User: How does this minibinder sit on its target, the addiction module toxin RelE from Alphaproteobacteria?

Target: MRIIARNRLIAFWERHPAAEASLKHWHEVAAAAAWQNPLDVMADFSKAKALNGERVRFEVAGGDYRMIVAFDWRRSIAFVKFIGTNAEYDRIDALTVSLF

Starting design: SDYKKSLNALEKIANGFAKIGSDDNSNVIMELVKGGRKGEKFSPEEYYEIADDAYDQVEDLAKKDPKLSKKDVKELEKLIKKLVKFLKKILRAQ

Here is the predicted structure of the unmutated complex.
């Protein structure tokens, strides 16, 4: 899939070095994947949770961080909508969080 | 329309990537343009994310290959910034 954007993952792990290995692994798997639905995603990331038909929540660094990705399955695009600590995640709405 | 303007801008950006030798980026964006012209709409936020990512891709390519035409890179960056500014205006008006 095309990941929009890898630079957001890099910016996060530069601030949170503990996330680097997990986010690099996530990116390698996601970039090579042909996921068509949330079940395909959960087969590769068993701790991932489908939030709706497009949004999946991922655990990062053993659950220290959360990432939300909105998928366009037909066009094979993954939009990274949120990466943060568990405290930050508790303050957002996972179904609607966006860059604006 | 704002939708048609975004697709026309993305097509110019795809051509700009091809001109600097990035066929991968050009082909991805052109497929999105073709789909959009067939009614596969993006939201203004999604067009913004695509354009913002395109800018990061240009900067990464220019860092990796100093032999790229500086004129062609600068023209592509200008096209992308124009689309980003247009989309920010739409998003702030919502």
């Amino acid at each position: 899939m095309r990941i929009i954007a890898r630079n957001r993952l890099i910016a996060f792990w530069e601030r949170h070095p503990a996330a680097e290995a997990s986010l690099k692994h996530w990116h390698e798997v996601a970039a090579a994947a042909a996921w068509q639905n949330p079940l395909d995603v959960m087969a590769d990331f068993s701790k991932a949770k489908a939030l709706n038909g497009e949004r999946v929540r991922f655990e990062v660094a053993g659950g220290d961080y959360r990432m939300i990705v909105a998928f366009d399955w037909r066009r094979s695009i993954a939009f990274v909508k949120f990466i943060g600590t568990n405290a930050e995640y508790d303050r957002i709405d996972a179904l609607t969080v966006s860059l604006f | 329309s704002d939708y048609k303007k975004s697709l026309n801008a993305l097509e110019k950006i795809a051509n700009g990537f091809a001109k600097i030798g990035s066929d991968d980026n050009s082909n991805v964006i052109m497929e999105l343009v073709k789909g959009g012209r067939k009614g596969e709409k993006f939201s203004p936020e999604e067009y913004y994310e695509i354009a913002d990512d395109a800018y990061d891709q240009v900067e990464d390519l220019a860092k990796k290959d100093p032999k790229l035409s500086k004129k062609d890179v600068k023209e592509l960056e200008k096209l992308i910034k124009k689309l980003v500014k247009f989309l920010k205006k739409i998003l702030r008006a919502q």

Model: All structures and binding effects here are predicted, not measured. The binder's helix 3 lies across the target's strand residues R2, I4, F79 and K81, and reaches its tail at L99 and F100. Helix 2 meets target R2 and I77, the following loop meets target R74 and R75, and helix 4 touches target F100.

User: What does V28F do in the first round?

Model: It is predicted to improve binding greatly and becomes the running best. In helix 2, valine touches only target R2, while phenylalanine also reaches target I77. The larger ring probably covers nonpolar surface that valine leaves open.

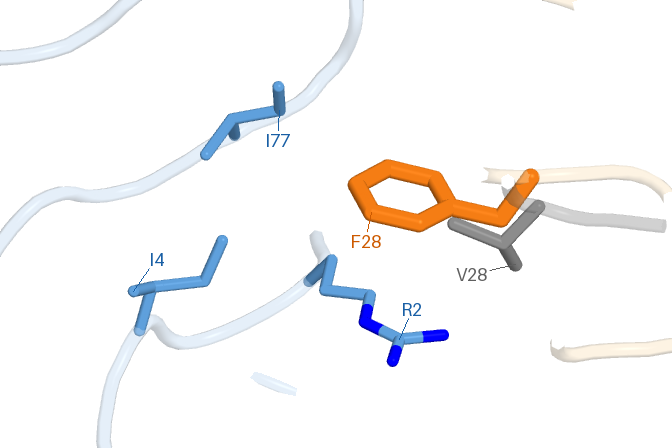
V28F beside target R2, I4 and I77, with the old side chain gray, the new one orange and target residues blue. Throughout, dashed lines are the polar contacts of just the one model drawn; the text follows the consensus of the predictions, so the two can differ.

User: And E45R, in helix 3?

Model: It is computed to be unfavorable, so E45 stays. Glutamate forms a salt bridge with target K81 and hydrogen bonds to target S98 and the L99 backbone. Arginine trades these for a bond to the target's F100 backbone, and its positive charge likely suits K81 poorly.

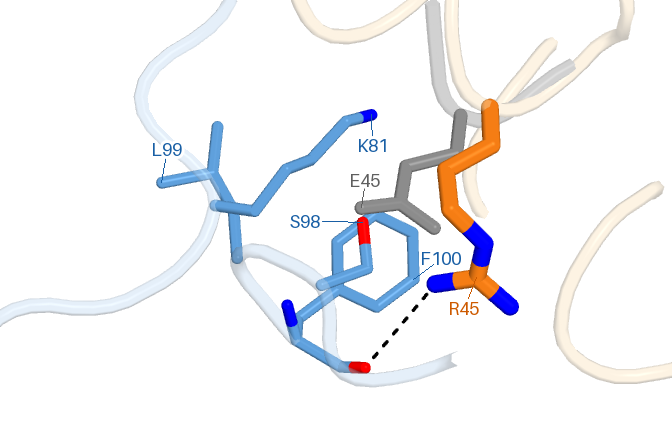
E45R with target K81, S98, L99 and F100.

User: What about E49M?

Model: This is a predicted gain, and it joins the running best. The helix 3 residue keeps its contacts with target F79 and L99, but now rests against target K81 instead of pairing with its charge. This largely nonpolar patch seems to prefer a flexible hydrophobic side chain.

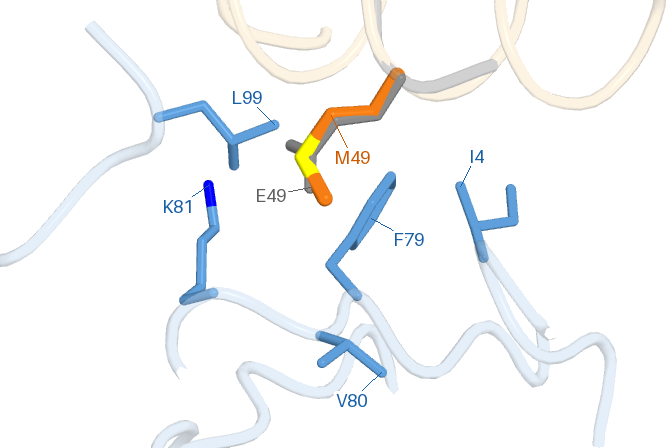
E49M among target I4, F79, K81 and L99.

User: How does L32I/P44F/E46Y/D56E fare?

Model: The set is predicted to stabilize the complex and is carried forward. Binder Y46 keeps glutamate's contact with target F79 and adds packing and a hydrogen bond to target D72. Binder E56 bonds to target N7 as aspartate does, position 32 stays marginal, and position 44 makes no lasting contact. Binder F42 loses target I77 and F79. The tyrosine may drive the gain, but no mutation is isolated here.

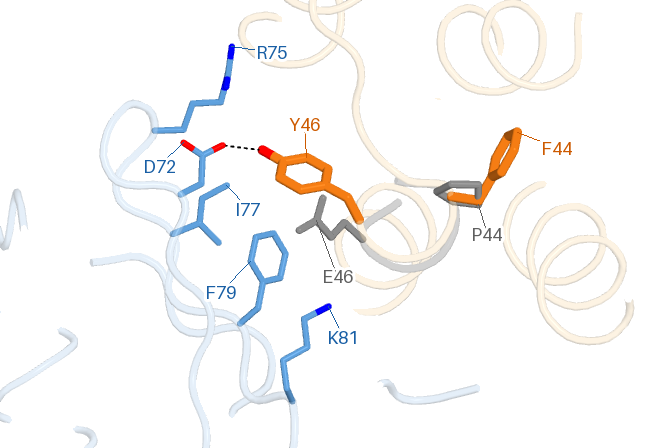
E46Y and P44F, with target D72, R75, I77 and F79.

User: What happens with F42M, in the loop?

Model: Predicted binding is about the same, and F42 stays. The ring leans on target R75, whereas methionine only grazes target D72 and R75, suggesting that this packing contributes little.

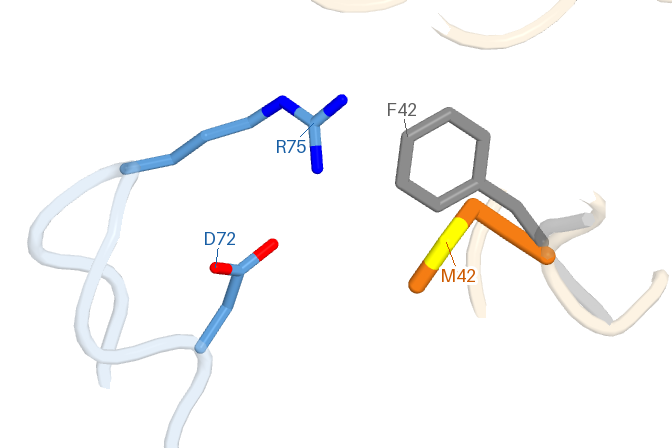
F42M near target D72 and R75.

User: And E40A/E45L/I50L/K88Y?

Model: It brings a large predicted loss and is dropped. In the running best, binder E40 pairs with target R74 and R75, and binder E45 with target K81, while binder I50 and K88 touch target F79 and F100, respectively. The variant cannot be placed reliably, so its contacts are unknown. Removing both acids is a plausible cause, though the other mutations may contribute.

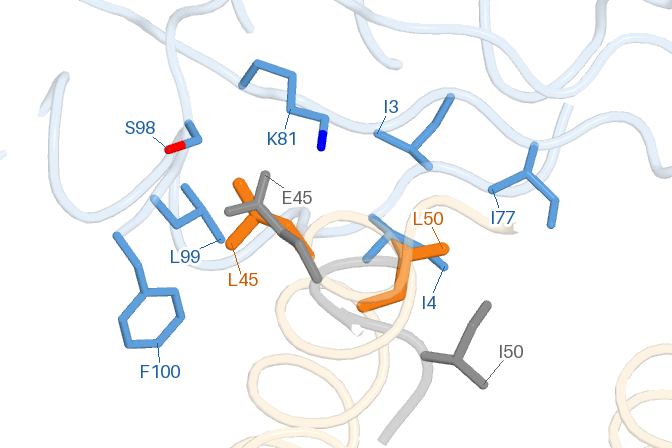
E45L and I50L laid onto the earlier design's pose, with target I4, K81, L99 and F100.

User: What does E40D do alone?

Model: It is computed to be neutral, so E40 remains. The shorter acid keeps the loop's salt bridges to target R74 and R75, so charge may matter more than reach here.

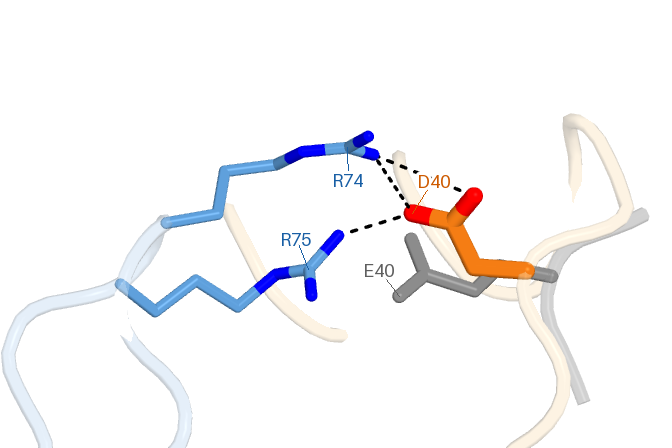
E40D with target R74 and R75.

User: How about D53Y, in helix 3?

Model: Predicted binding hardly moves, and D53 stays. Tyrosine replaces the salt bridge to target R2 with a hydrogen bond and packing, and still touches target I4. Binder D24 picks up a salt bridge to that arginine, which may compensate.

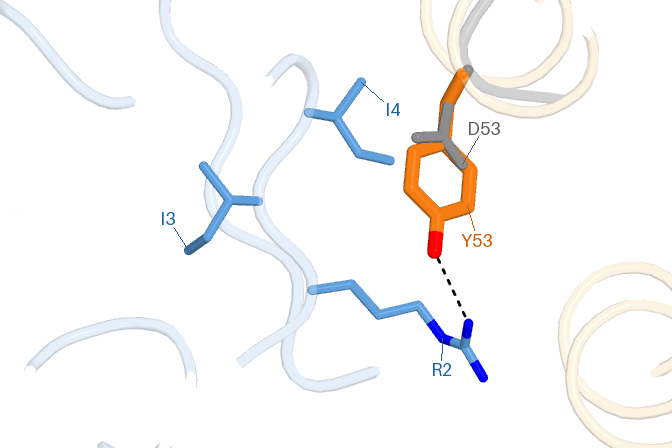
D53Y beside target R2, I3 and I4.

User: What comes of a round with N15K/K41P/E56D/E77K?

Model: There is no clear predicted change, so the running best stands. Binder positions 15, 41 and 77 have no lasting target contact before or after. At binder position 56, aspartate loses some packing but keeps the hydrogen bond to target N7.

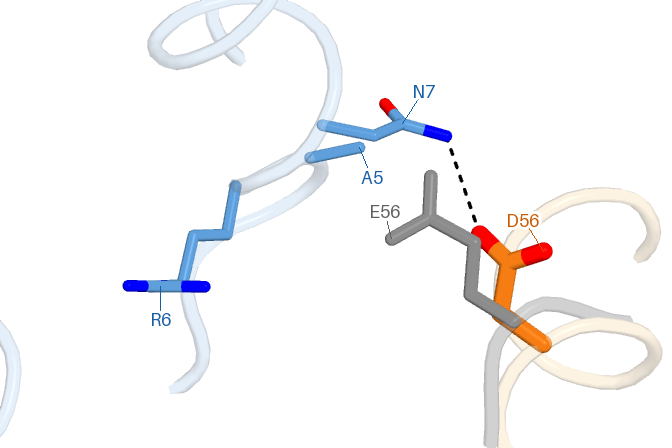
E56D near target A5, R6 and N7.

User: And L91Y, in helix 4?

Model: It is predicted to impair binding, so L91 is retained. Both side chains lie against target F100, and binder E45 also gains contact with that ring. These contacts do not explain the loss.

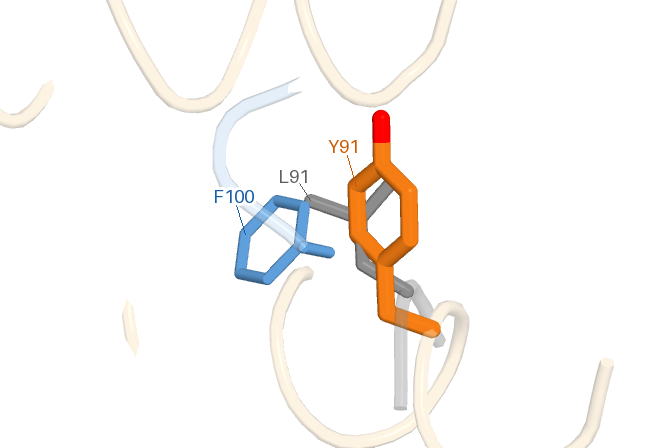
L91Y beside target F100.

User: What does F28D do?

Model: It is predicted to destabilize the complex severely, and F28 stays. Phenylalanine covers target R2 and I77, while the aspartate variant has no dependable modelled placement. An acid might seem a good partner for arginine, but the order of phenylalanine, valine and then aspartate suggests that this site needs nonpolar bulk.

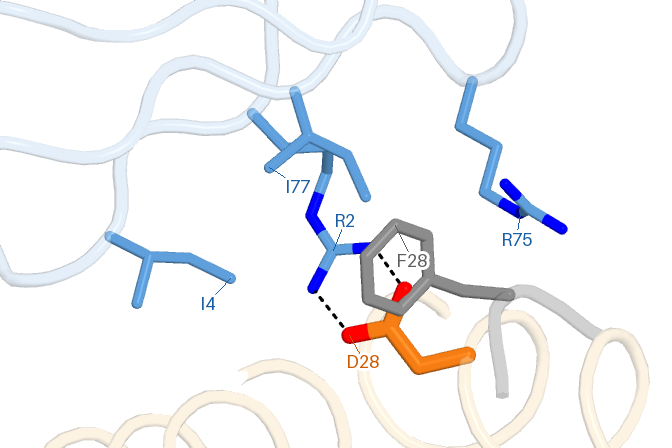
F28D with target R2, I4, R75 and I77.

User: How does F42Y compare?

Model: It is computed to be about level with the running best and is not adopted. Packing against target R75 gives way to a hydrogen bond with it. As with methionine, this loop position appears tolerant.

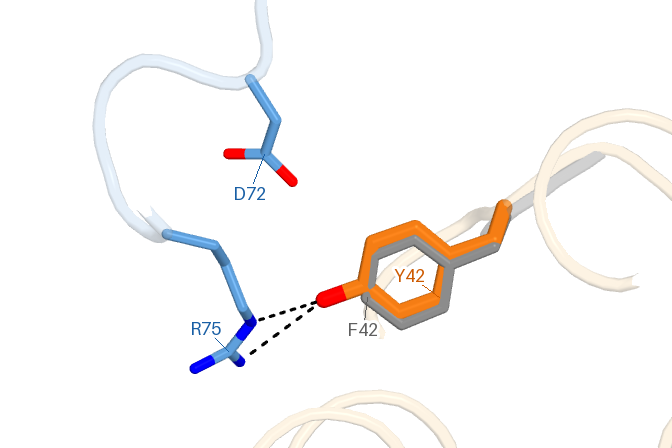
F42Y near target D72 and R75.

User: What about I32M/E45F/Y46Q/I50M?

Model: The combination is computed to be strongly unfavorable and is set aside. Binder F45 lies along the target's tail but lacks glutamate's bonds to target K81 and the L99 backbone. Binder Q46 keeps target F79 but loses D72, and binder Y48 and M49 both lose target L99. The methionines at 32 and 50 still meet target R75 and F79, respectively. Lost polar anchors may be responsible, but the blame cannot be divided.

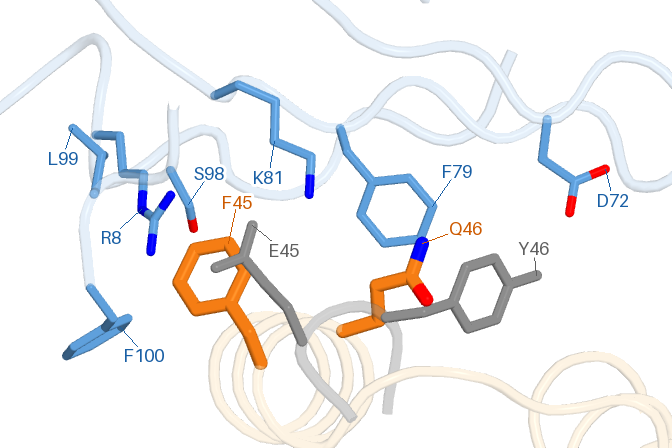
E45F and Y46Q among target D72, F79, K81, L99 and F100.

User: And E40N/E45D/Y48F/R92P?

Model: This round gives a large predicted loss, leaving the running best unchanged. Binder N40 loses the salt bridges to target R74 and R75. Binder D45 still pairs with target K81 but no longer reaches S98 or L99, while binder F48 keeps tyrosine's contacts with the target's tail. Binder P92 only brushes target F100, where arginine packs, and proline may disturb helix 4. Any of these could contribute.

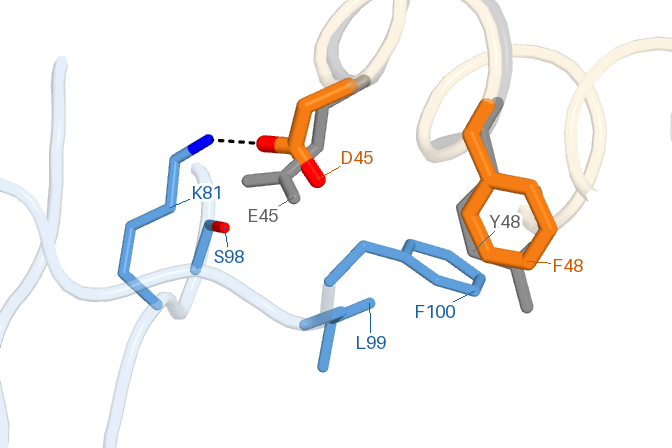
E45D and Y48F with target K81, S98, L99 and F100.

User: What happens with D53W?

Model: Predicted binding is essentially unchanged, so D53 stays. Tryptophan rests on target R2 and I4 without aspartate's salt bridge. Binder N25 loses its hydrogen bond to that arginine, while binder D24 pairs with it, as it does with D53Y. The exchanges appear to cancel.

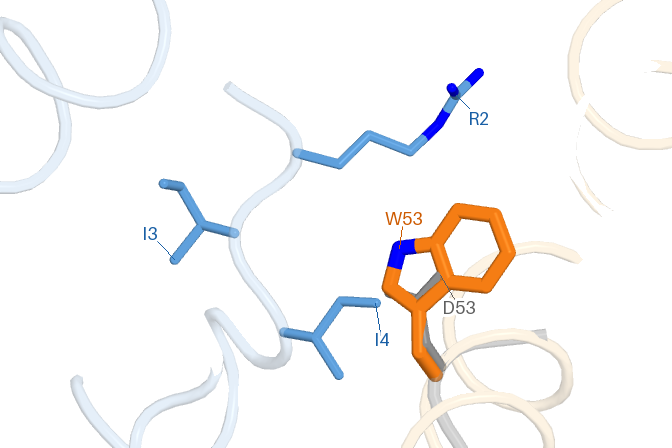
D53W beside target R2, I3 and I4.

User: And K88R?

Model: It is computed to be neutral, and K88 is kept. Both long, basic side chains reach from helix 4 to target F100, probably offering the ring a similar surface.

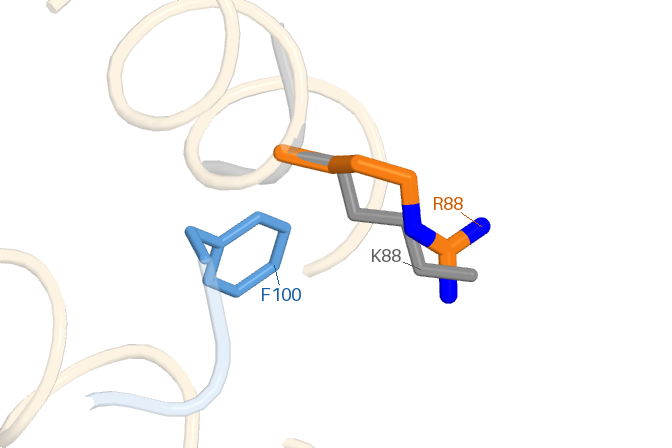
K88R beside target F100.

User: Which design ranks highest overall?

Model: The one carrying V28F/L32I/P44F/E46Y/E49M/D56E. It is predicted to bind far better than the start, and its interface is modelled with confidence.

Final design: SDYKKSLNALEKIANGFAKIGSDDNSNFIMEIVKGGRKGEKFSFEYYYMIADDAYEQVEDLAKKDPKLSKKDVKELEKLIKKLVKFLKKILRAQ

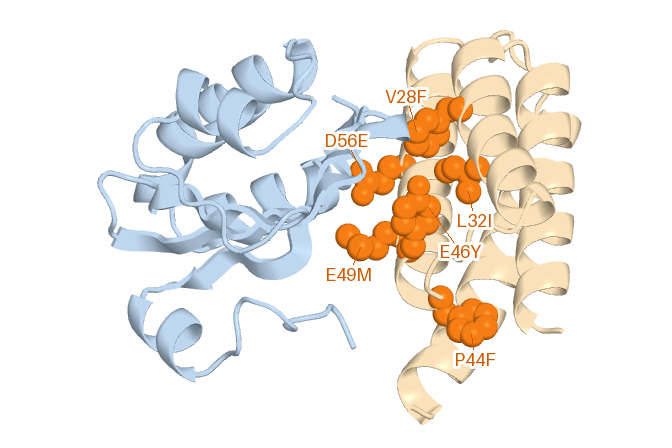
The whole complex, with the target pale blue, the binder pale orange and side chains that differ from the start as orange spheres.

User: What does this target want from a binder?

Model: The predictions favor nonpolar packing on the target's strands, with acids facing nearby basic residues. The clearest preferences are an aromatic ring at binder position 28, against target R2 and I77, and methionine at 49, against target F79, K81 and L99. Glutamate is favored at binder position 45, where it links target K81 and the tail, and leucine outranks tyrosine at 91.

An acid at binder position 40, facing target R74 and R75, and tyrosine at 46, facing target D72 and F79, also look useful, though that evidence comes from combined mutations. Binder positions 42, 53 and 88 tolerate the replacements tried, and 56 appears to accept either acid.

The predictions argue against aspartate at binder position 28, against reversing the charge at 45, and against combinations that strip polar contacts from 45 together with those of 40 or 46.